# Mutating a nanobody against GrpE

The target is protein GrpE from Streptomyces thermolilacinus: MVAVAAALGERTRDLQRLKAEYDNYRGRVHRDRLAVREIAVANVLARLLPVLDAVAEAGRNGELTGGFLRVARQLEDELAALGLAAFGAPGEPFDPRVHEAVAYRVSDGVERPVCAEVVRPGYRVGGQLLRPADVVVTGPPAAR

The starting binder is a 112-residue nanobody: EVQLVESGGGLVQAGGSLRLSCVASGINLGSSSQAWYRQPPGNERDWVATIASTKTYYADSVKGRFTVSRDNAKNTLYLQMNSLEPEDTATYYCWDVRYRIWGQGTLVTVSS

Predicted starting complex, target first:
């Protein structure tokens, strides 16, 4: 009687522990599948970034007109609907997680590094960084 | 043809409010990020605010007083400026991150 009740108690706790471990495993698998899908979309979109750079250059040169403009607008609309977003503006605080410094200029007049110039915009889709913004940084003397 | 055109500047007394607009043509603002800058008389152009997707960022000097927003249906960027001070007097410019282009600016004068 007492020995059977104790054995039942131990088995019940074992099953509860196993269920918790299984639930944790299932949670990890679900998150991993979502992450793979996001990575795949990001990889495809990353291959298109040079095309967007060319469109932006054409726009700056006054070449984005007529049918080319209509195609570019449609492409940009579709990519925005997928969550693609450009970033990197002059004057922003420098963040090495999303900015890549292609040059660093020392200035005693700034307390924290800032993006003085943006050479090329960065892109992300949702939570995935596709490429950093290429920036010229102005900041205090760097410590070695 | 790609253009940004600012408007809504003018003369306002200290403590007052203004809303600036930046209308884009030839580009889709919703697919990019934008920023507001200002150039006080005789000074260099300073960053004011950035809007990126659903996040906004502000220079310390304007936090709590200025709000940047965007209406994608009208392809228009806004800067709501409240509690204006004489130090806010400047020509205000909008900037597009993807195309890296400026508008022509709109003058805001805040009198004491």
């Amino acid at each position: 009687m007492v020995a059977v009740a104790a054995a039942l108690g131990e088995r019940t706790r074992d099953l509860q522990r196993l269920k918790a471990e299984y639930d944790n495993y299932r949670g990890r698998v679900h998150r991993d599948r979502l992450a793979v899908r996001e990575i795949a979309v990001a990889n495809v979109l990353a291959r298109l970034l040079p095309v967007l750079d060319a469109v932006a250059e054409a726009g700056r040169n006054g070449e984005l007109t007529g049918g080319f403009l209509r195609v570019a607008r449609q492409l940009e609309d579709e990519l925005a609907a997928l969550g693609l977003a450009a970033f990197g503006a002059p004057g922003e605080p420098f963040d090495p997680r999303v900015h890549e410094a292609v040059a660093y200029r020392v200035s005693d007049g700034v307390e924290r590094p800032v993006c003085a110039e943006v050479v090329r915009p960065g892109y992300r889709v949702g939570g995935q960084l596709l490429r950093p913004a290429d920036v010229v940084v102005t900041g205090p003397p760097a410590a070695r | 043809e790609v253009q940004l055109v600012e408007s809504g500047g003018g003369l306002v007394q200290a403590g007052g409010s203004l809303r600036l607009s930046c209308v884009a043509s030839g580009i889709n603002l919703g697919s990019s990020s934008q920023a507001w800058y200002r150039q006080p008389p005789g000074n260099e152009r300073d960053w004011v605010a950035t809007i990126a997707s659903t996040k906004t960022y502000y220079a310390d000097s304007v936090k709590g007083r200025f709000t940047v927003s965007r209406d994608n249906a009208k392809n228009t960027l806004y800067l709501q400026m409240n509690s204006l001070e004489p130090e806010d007097t400047a020509t205000y410019y909008c900037w597009d991150v993807r195309y890296r282009i400026w508008g022509q600016g709109t003058l805001v004068t805040v009198s004491s």

Numbering is sequential along each chain and follows no antibody scheme. All structures and binding effects here are computed predictions, not measurements.

## The site

GrpE offers a helical surface, where Arg60 and Glu76 lie among nonpolar residues, and a strand-and-loop surface that includes Ala86 to Pro93 and Val118 to Arg124. The nanobody's first and third binding loops, CDR1 and CDR3, reach both, while its framework residues Tyr37 and Trp47 meet the loop around target Pro90. Each step mutates the working design, the best one so far.

## Step 1: Ala52 to Asp and Arg98 to Trp

According to the structural model, mutating Ala52 to Asp and Arg98 to Trp increases binding. In CDR3, Arg98 forms a salt bridge with target Glu76. Trp gives that up, keeps a hydrogen bond to target Tyr123, and adds packing against Leu52, Val55 and Tyr123 of GrpE. In CDR2, position 52 only grazes target Arg124 before and after. Burying nonpolar surface may help, but neither mutation is isolated. Both carry forward.

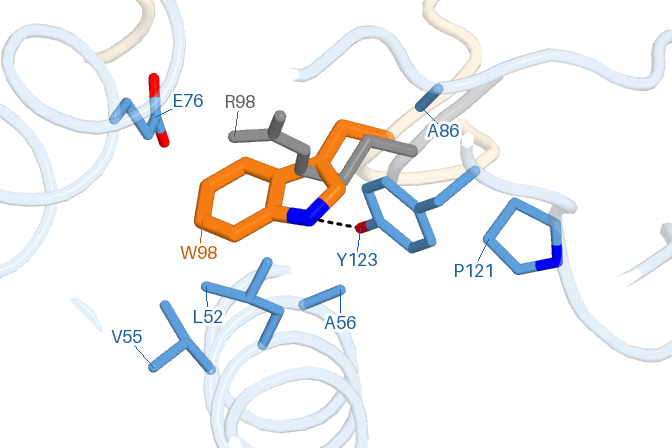
Arg98 to Trp, with the old side chain gray, the new one orange, and target residues including Leu52, Glu76 and Tyr123 blue. Dashes in these pictures mark polar contacts in a single prediction; only those that persist from model to model count as bonds in the text.

## Step 2: Arg100 to Gln

In silico, the Arg100 to Gln variant's affinity improves over the working design. This CDR3 arginine hydrogen-bonds to the backbone of target Val118 and Val119, but sits near the like charge of target Arg60. Neutral Gln hydrogen-bonds to Arg60 instead, so relief of repulsion is a likely explanation. Gln100 is kept.

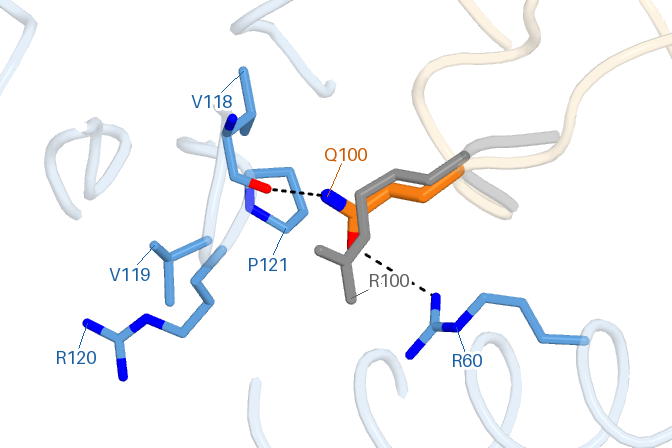
Arg100 to Gln beside target Arg60, Val118 and Val119.

## Step 3: Ser31 to Thr and Gln100 to Arg

With Ser31 to Thr and Gln100 to Arg in place, predicted binding is weaker. In CDR1, Ser31 rests against target Glu76, whereas Thr finds no lasting partner. Arg100 again brings positive charge near target Arg60. Either could contribute, and both are discarded.

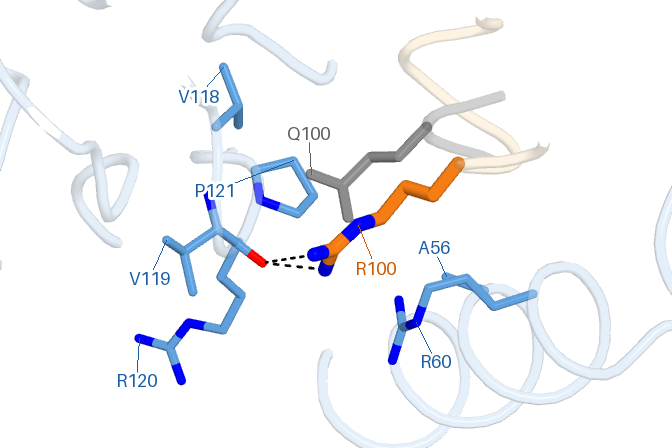
Gln100 to Arg near target Arg60 and Val119.

## Step 4: Tyr99 to Lys and Ile101 to Trp

The variant with Tyr99 to Lys and Ile101 to Trp, both in CDR3, is expected to lose affinity. Tyr99 lies against target Val55, Leu64 and Glu76 and hydrogen-bonds to the last. Lys makes only a salt bridge to Glu76, which may not repay the lost ring packing. Neither residue at binder position 101 holds a stable contact. The pair is dropped.

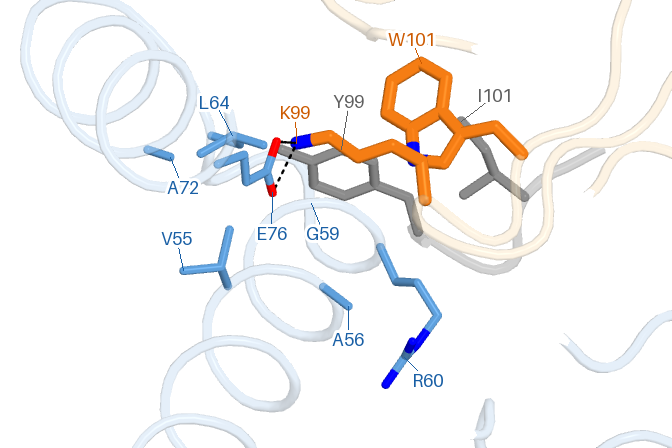
Tyr99 to Lys and Ile101 to Trp, with target Val55, Leu64 and Glu76.

## Step 5: Ser31 to Leu

According to the model, Ser31 to Leu leaves binding essentially unaffected. Leu reaches beyond target Glu76 to Ala80 and Leu84, and its backbone hydrogen-bonds to that of target Ala86. Meanwhile, binder Trp47 trades target Glu92 and Pro93 for Pro90. Added contacts need not bring a net gain, and the working design stands.

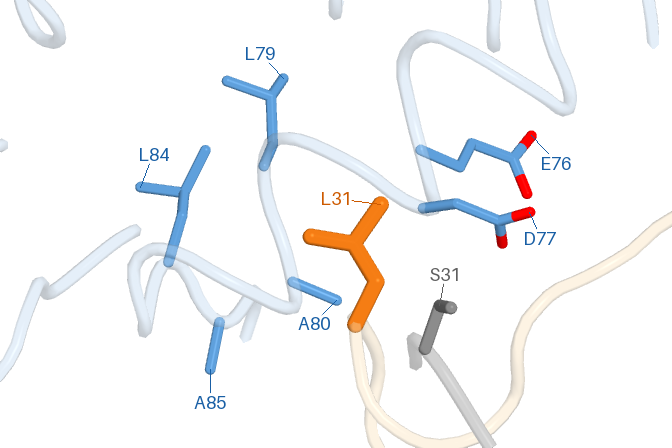
Ser31 to Leu among target Glu76, Ala80 and Leu84.

## Step 6: Asn28 to Thr and Tyr99 to Arg

In silico, affinity with Asn28 to Thr and Tyr99 to Arg is on par with the working design. Position 28 in CDR1 only brushes GrpE either way. Arg99 forms a salt bridge with target Glu76 and, unlike Lys, retains packing on target Leu64, which may explain why it is tolerated. Neither mutation is kept.

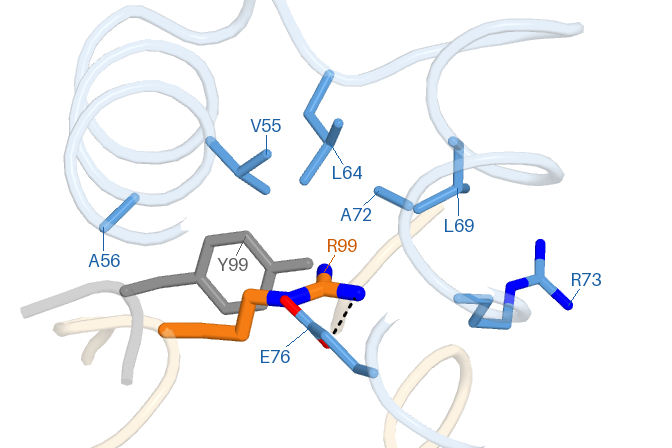
Tyr99 to Arg near target Leu64 and Glu76.

## Step 7: Ser33 to Tyr

With Ser33 to Tyr in place, modeled binding is weaker. This CDR1 serine hydrogen-bonds to the backbone of target Ala86. Tyr instead packs and hydrogen-bonds along target Phe87 to Ala89, while binder Tyr37 loses its bond to target Pro90. The bulky ring may disturb how its neighbors sit. Ser33 stays.

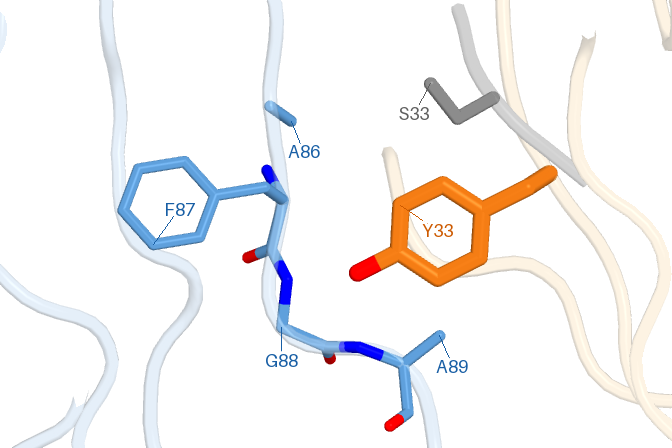
Ser33 to Tyr along target Ala86 to Ala89.

## Step 8: Gly26 to Leu and Ser33 to His

The variant with Gly26 to Leu and Ser33 to His is predicted to lose affinity. Leu26, in CDR1, settles on target Leu69. His33 exchanges the bond to target Ala86 for one to Glu92 and leans on Phe87. Binder Asp52 loses the salt bridge it makes with target Arg124 in the working design. Bulk at 33 may again be responsible, though it is not isolated here. Both are dropped.

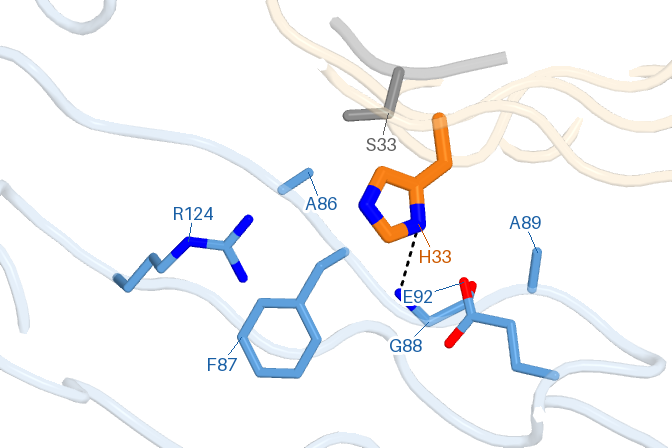
Ser33 to His with target Phe87, Glu92 and Arg124.

## Step 9: Gly26 to Asn and Ser33 to Thr

According to the model, Gly26 to Asn with Ser33 to Thr leaves binding about the same. Asn26 makes firmer contact with target Leu69 and Arg73, while Thr33 loses the bond to target Ala86 and merely skims Gly88. These effects may cancel, or both may be small. The working design is unchanged.

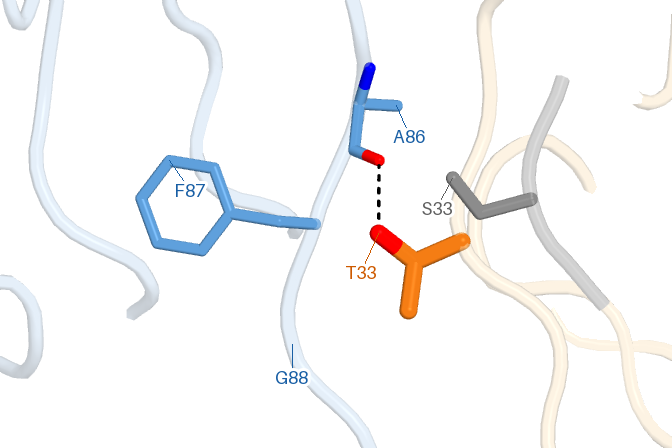
Ser33 to Thr beside target Ala86, Phe87 and Gly88.

## Step 10: Ser31 to Leu and Asp52 to Arg

In silico, affinity declines with Ser31 to Leu and Asp52 to Arg. Leu31 again reaches target Ala80 and Leu84. Arg52 lies on target Phe87 but cannot keep the salt bridge to Arg124. Because Leu31 alone is neutral, the charge reversal is the likelier cause. The pair is discarded.

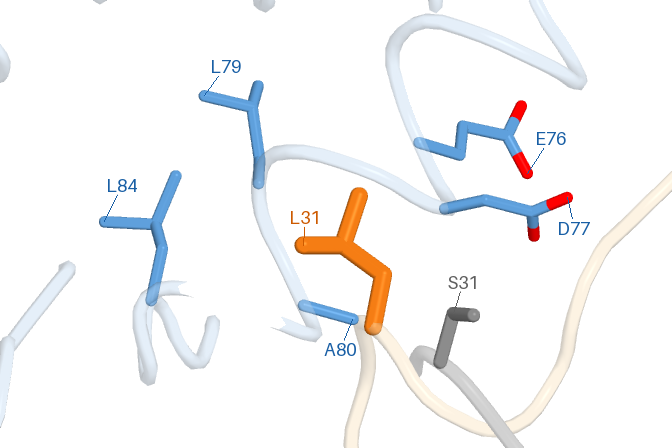
Ser31 to Leu with target Glu76, Leu79, Ala80 and Leu84.

## Step 11: Ser31 to Leu and Ser53 to Gly

With Ser31 to Leu and Ser53 to Gly in place, predicted binding is stronger. Leu31 contacts target Ala80, and binder Ala35 and Trp47 close onto target Pro90. Comparison with step 5 points to Gly53, alone or together with Leu31. Yet this CDR2 position has no persistent contact before or after, so the contacts do not explain its role. Both mutations carry forward.

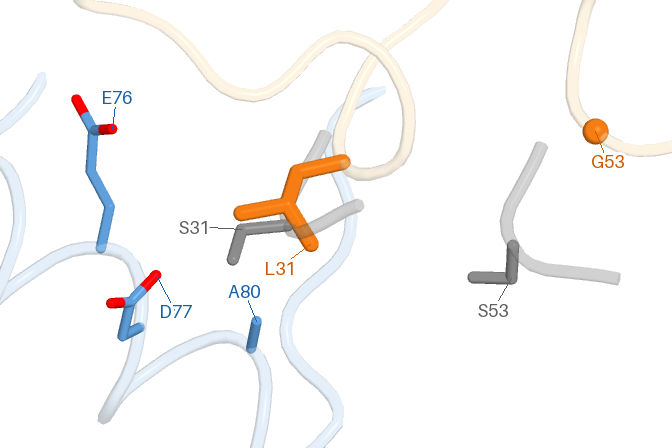
Ser31 to Leu and Ser53 to Gly, with target Glu76, Asp77 and Ala80.

## Step 12: Ile27 to Val and Tyr99 to Glu

The variant with Ile27 to Val and Tyr99 to Glu is expected to lose affinity. In CDR1, Val27 gives up a faint contact with target Arg73. Glu99 forms a salt bridge to that arginine, but sacrifices the ring packing and sits near the negative target Glu76. The binder also shifts on GrpE. Repulsion and lost packing plausibly outweigh the bridge, and neither mutation is kept.

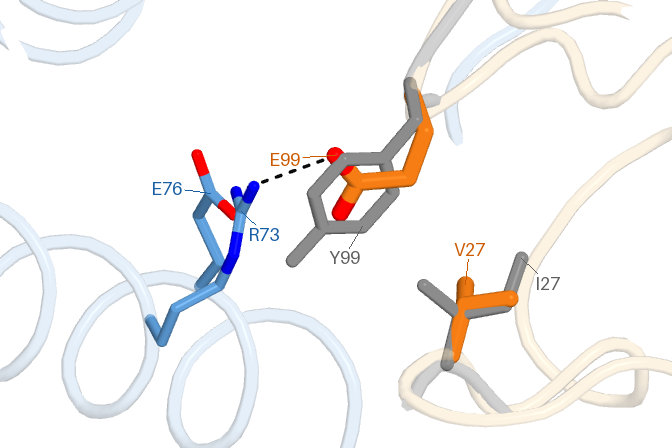
Tyr99 to Glu and Ile27 to Val near target Arg73 and Glu76, with the old binder overlaid on the new pose.

## Step 13: Gln100 to Arg

According to the model, Gln100 to Arg decreases binding. Gln100 now hydrogen-bonds to the backbone of target Val118. Arg bonds to that of Val119 but approaches target Arg60. This single mutation supports the repulsion inferred in step 2, and Gln100 stays.

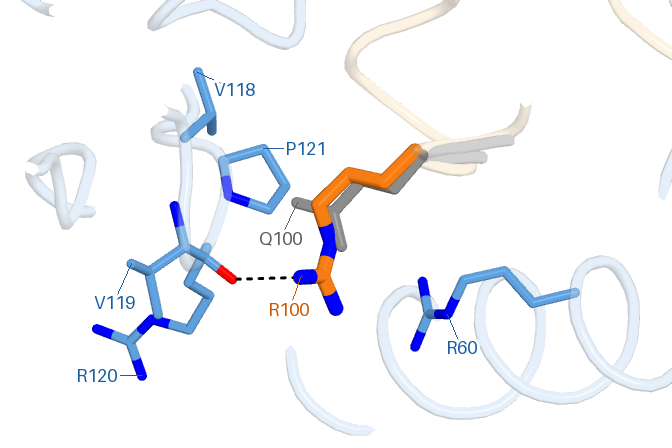
Gln100 to Arg beside target Arg60, Val118 and Val119.

## Step 14: Asp52 to His and Gln100 to Leu

In silico, affinity declines sharply with Asp52 to His and Gln100 to Leu. Beforehand, Asp52 lies near the like-charged target Glu92, and Gln100 makes a hydrogen bond that a Leu side chain cannot. The variant cannot be placed reliably on GrpE, so its contacts are unknown. It is discarded.

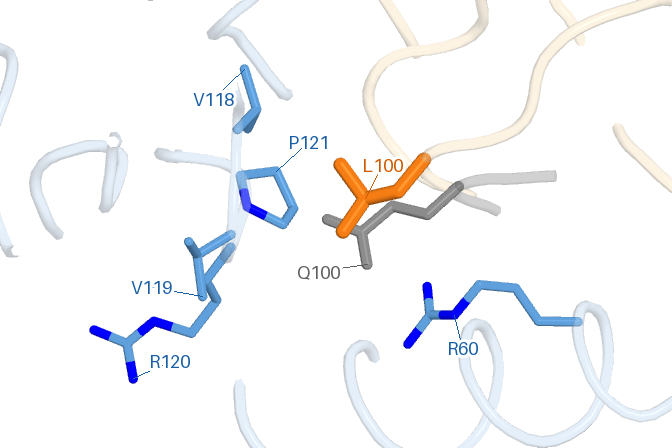
Gln100 to Leu, with target Arg60, Val118 and Val119.

## Step 15: Thr50 to Phe and Gln100 to Val

With Thr50 to Phe and Gln100 to Val in place, predicted binding is far weaker. Thr50, in CDR2, hydrogen-bonds to the backbone of target Pro90, so both mutations remove polar groups used at the interface. Again no reliable complex emerges. A nonpolar residue at 100 is a suspect shared with step 14, but is never tested alone. Both are dropped.

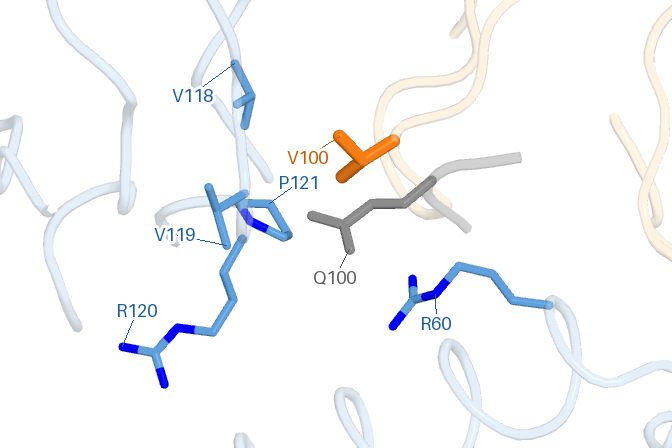
Gln100 to Val, with target Arg60 and Val118 to Pro121.

## Step 16: Ser33 to Ala and Trp98 to Gln

The variant with Ser33 to Ala and Trp98 to Gln is predicted to gain a great deal of affinity. Position 33 touches GrpE only lightly before and after. Trp98 rests on target Leu52 and Glu76, whereas Gln hydrogen-bonds to Glu76 and packs against target Ala86. A smaller, neutral polar side chain may suit this spot, though the credit cannot be divided between the mutations. Both are kept.

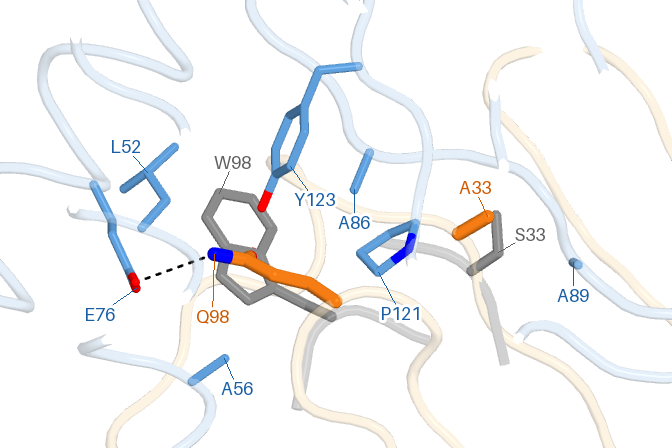
Trp98 to Gln and Ser33 to Ala, with target Leu52, Glu76, Ala86 and Ala89.

## The final design

Step 16 gives the best design overall, predicted to bind far better than the start: EVQLVESGGGLVQAGGSLRLSCVASGINLGLSAQAWYRQPPGNERDWVATIDGTKTYYADSVKGRFTVSRDNAKNTLYLQMNSLEPEDTATYYCWDVQYQIWGQGTLVTVSS

It carries Leu31, Ala33, Asp52, Gly53, Gln98 and Gln100, and its interface is modeled with confidence.

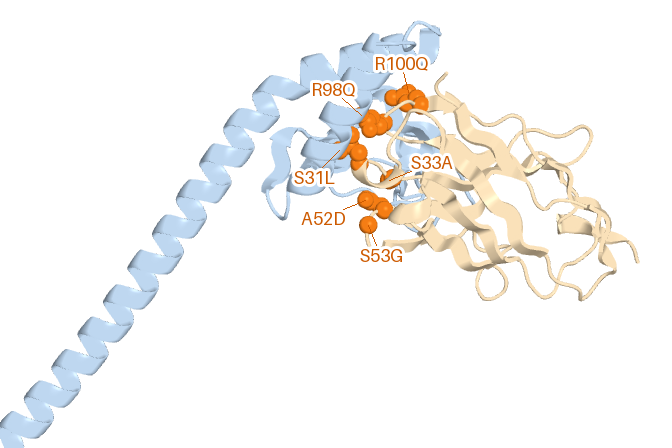
The final complex, with the target pale blue, the binder pale orange, and side chains that differ from the start as orange spheres.

## What GrpE wants from a binder

On the helical surface, the predictions favor Tyr99, which combines packing around target Leu64 with a hydrogen bond to Glu76. They favor neutral polar neighbors for it: Gln98 toward target Glu76, and Gln100 toward the target backbone at Val118 and Val119. Binder Leu31 covers target Leu79, Ala80 and Leu84, although a gain appears only alongside Gly53.

On the other surface, binder Ala35, Tyr37, Trp47 and Trp95 surround target Pro90, and binder Thr50 bonds to its backbone. Here the predictions favor a small residue at 33 and an Asp at 52 that can pair with target Arg124.

They disfavor Arg at binder position 100 and Tyr at 33. On the less certain evidence of paired mutations, they also argue against His at 33, Lys or Glu at 99, Arg at 52, and nonpolar residues at 100.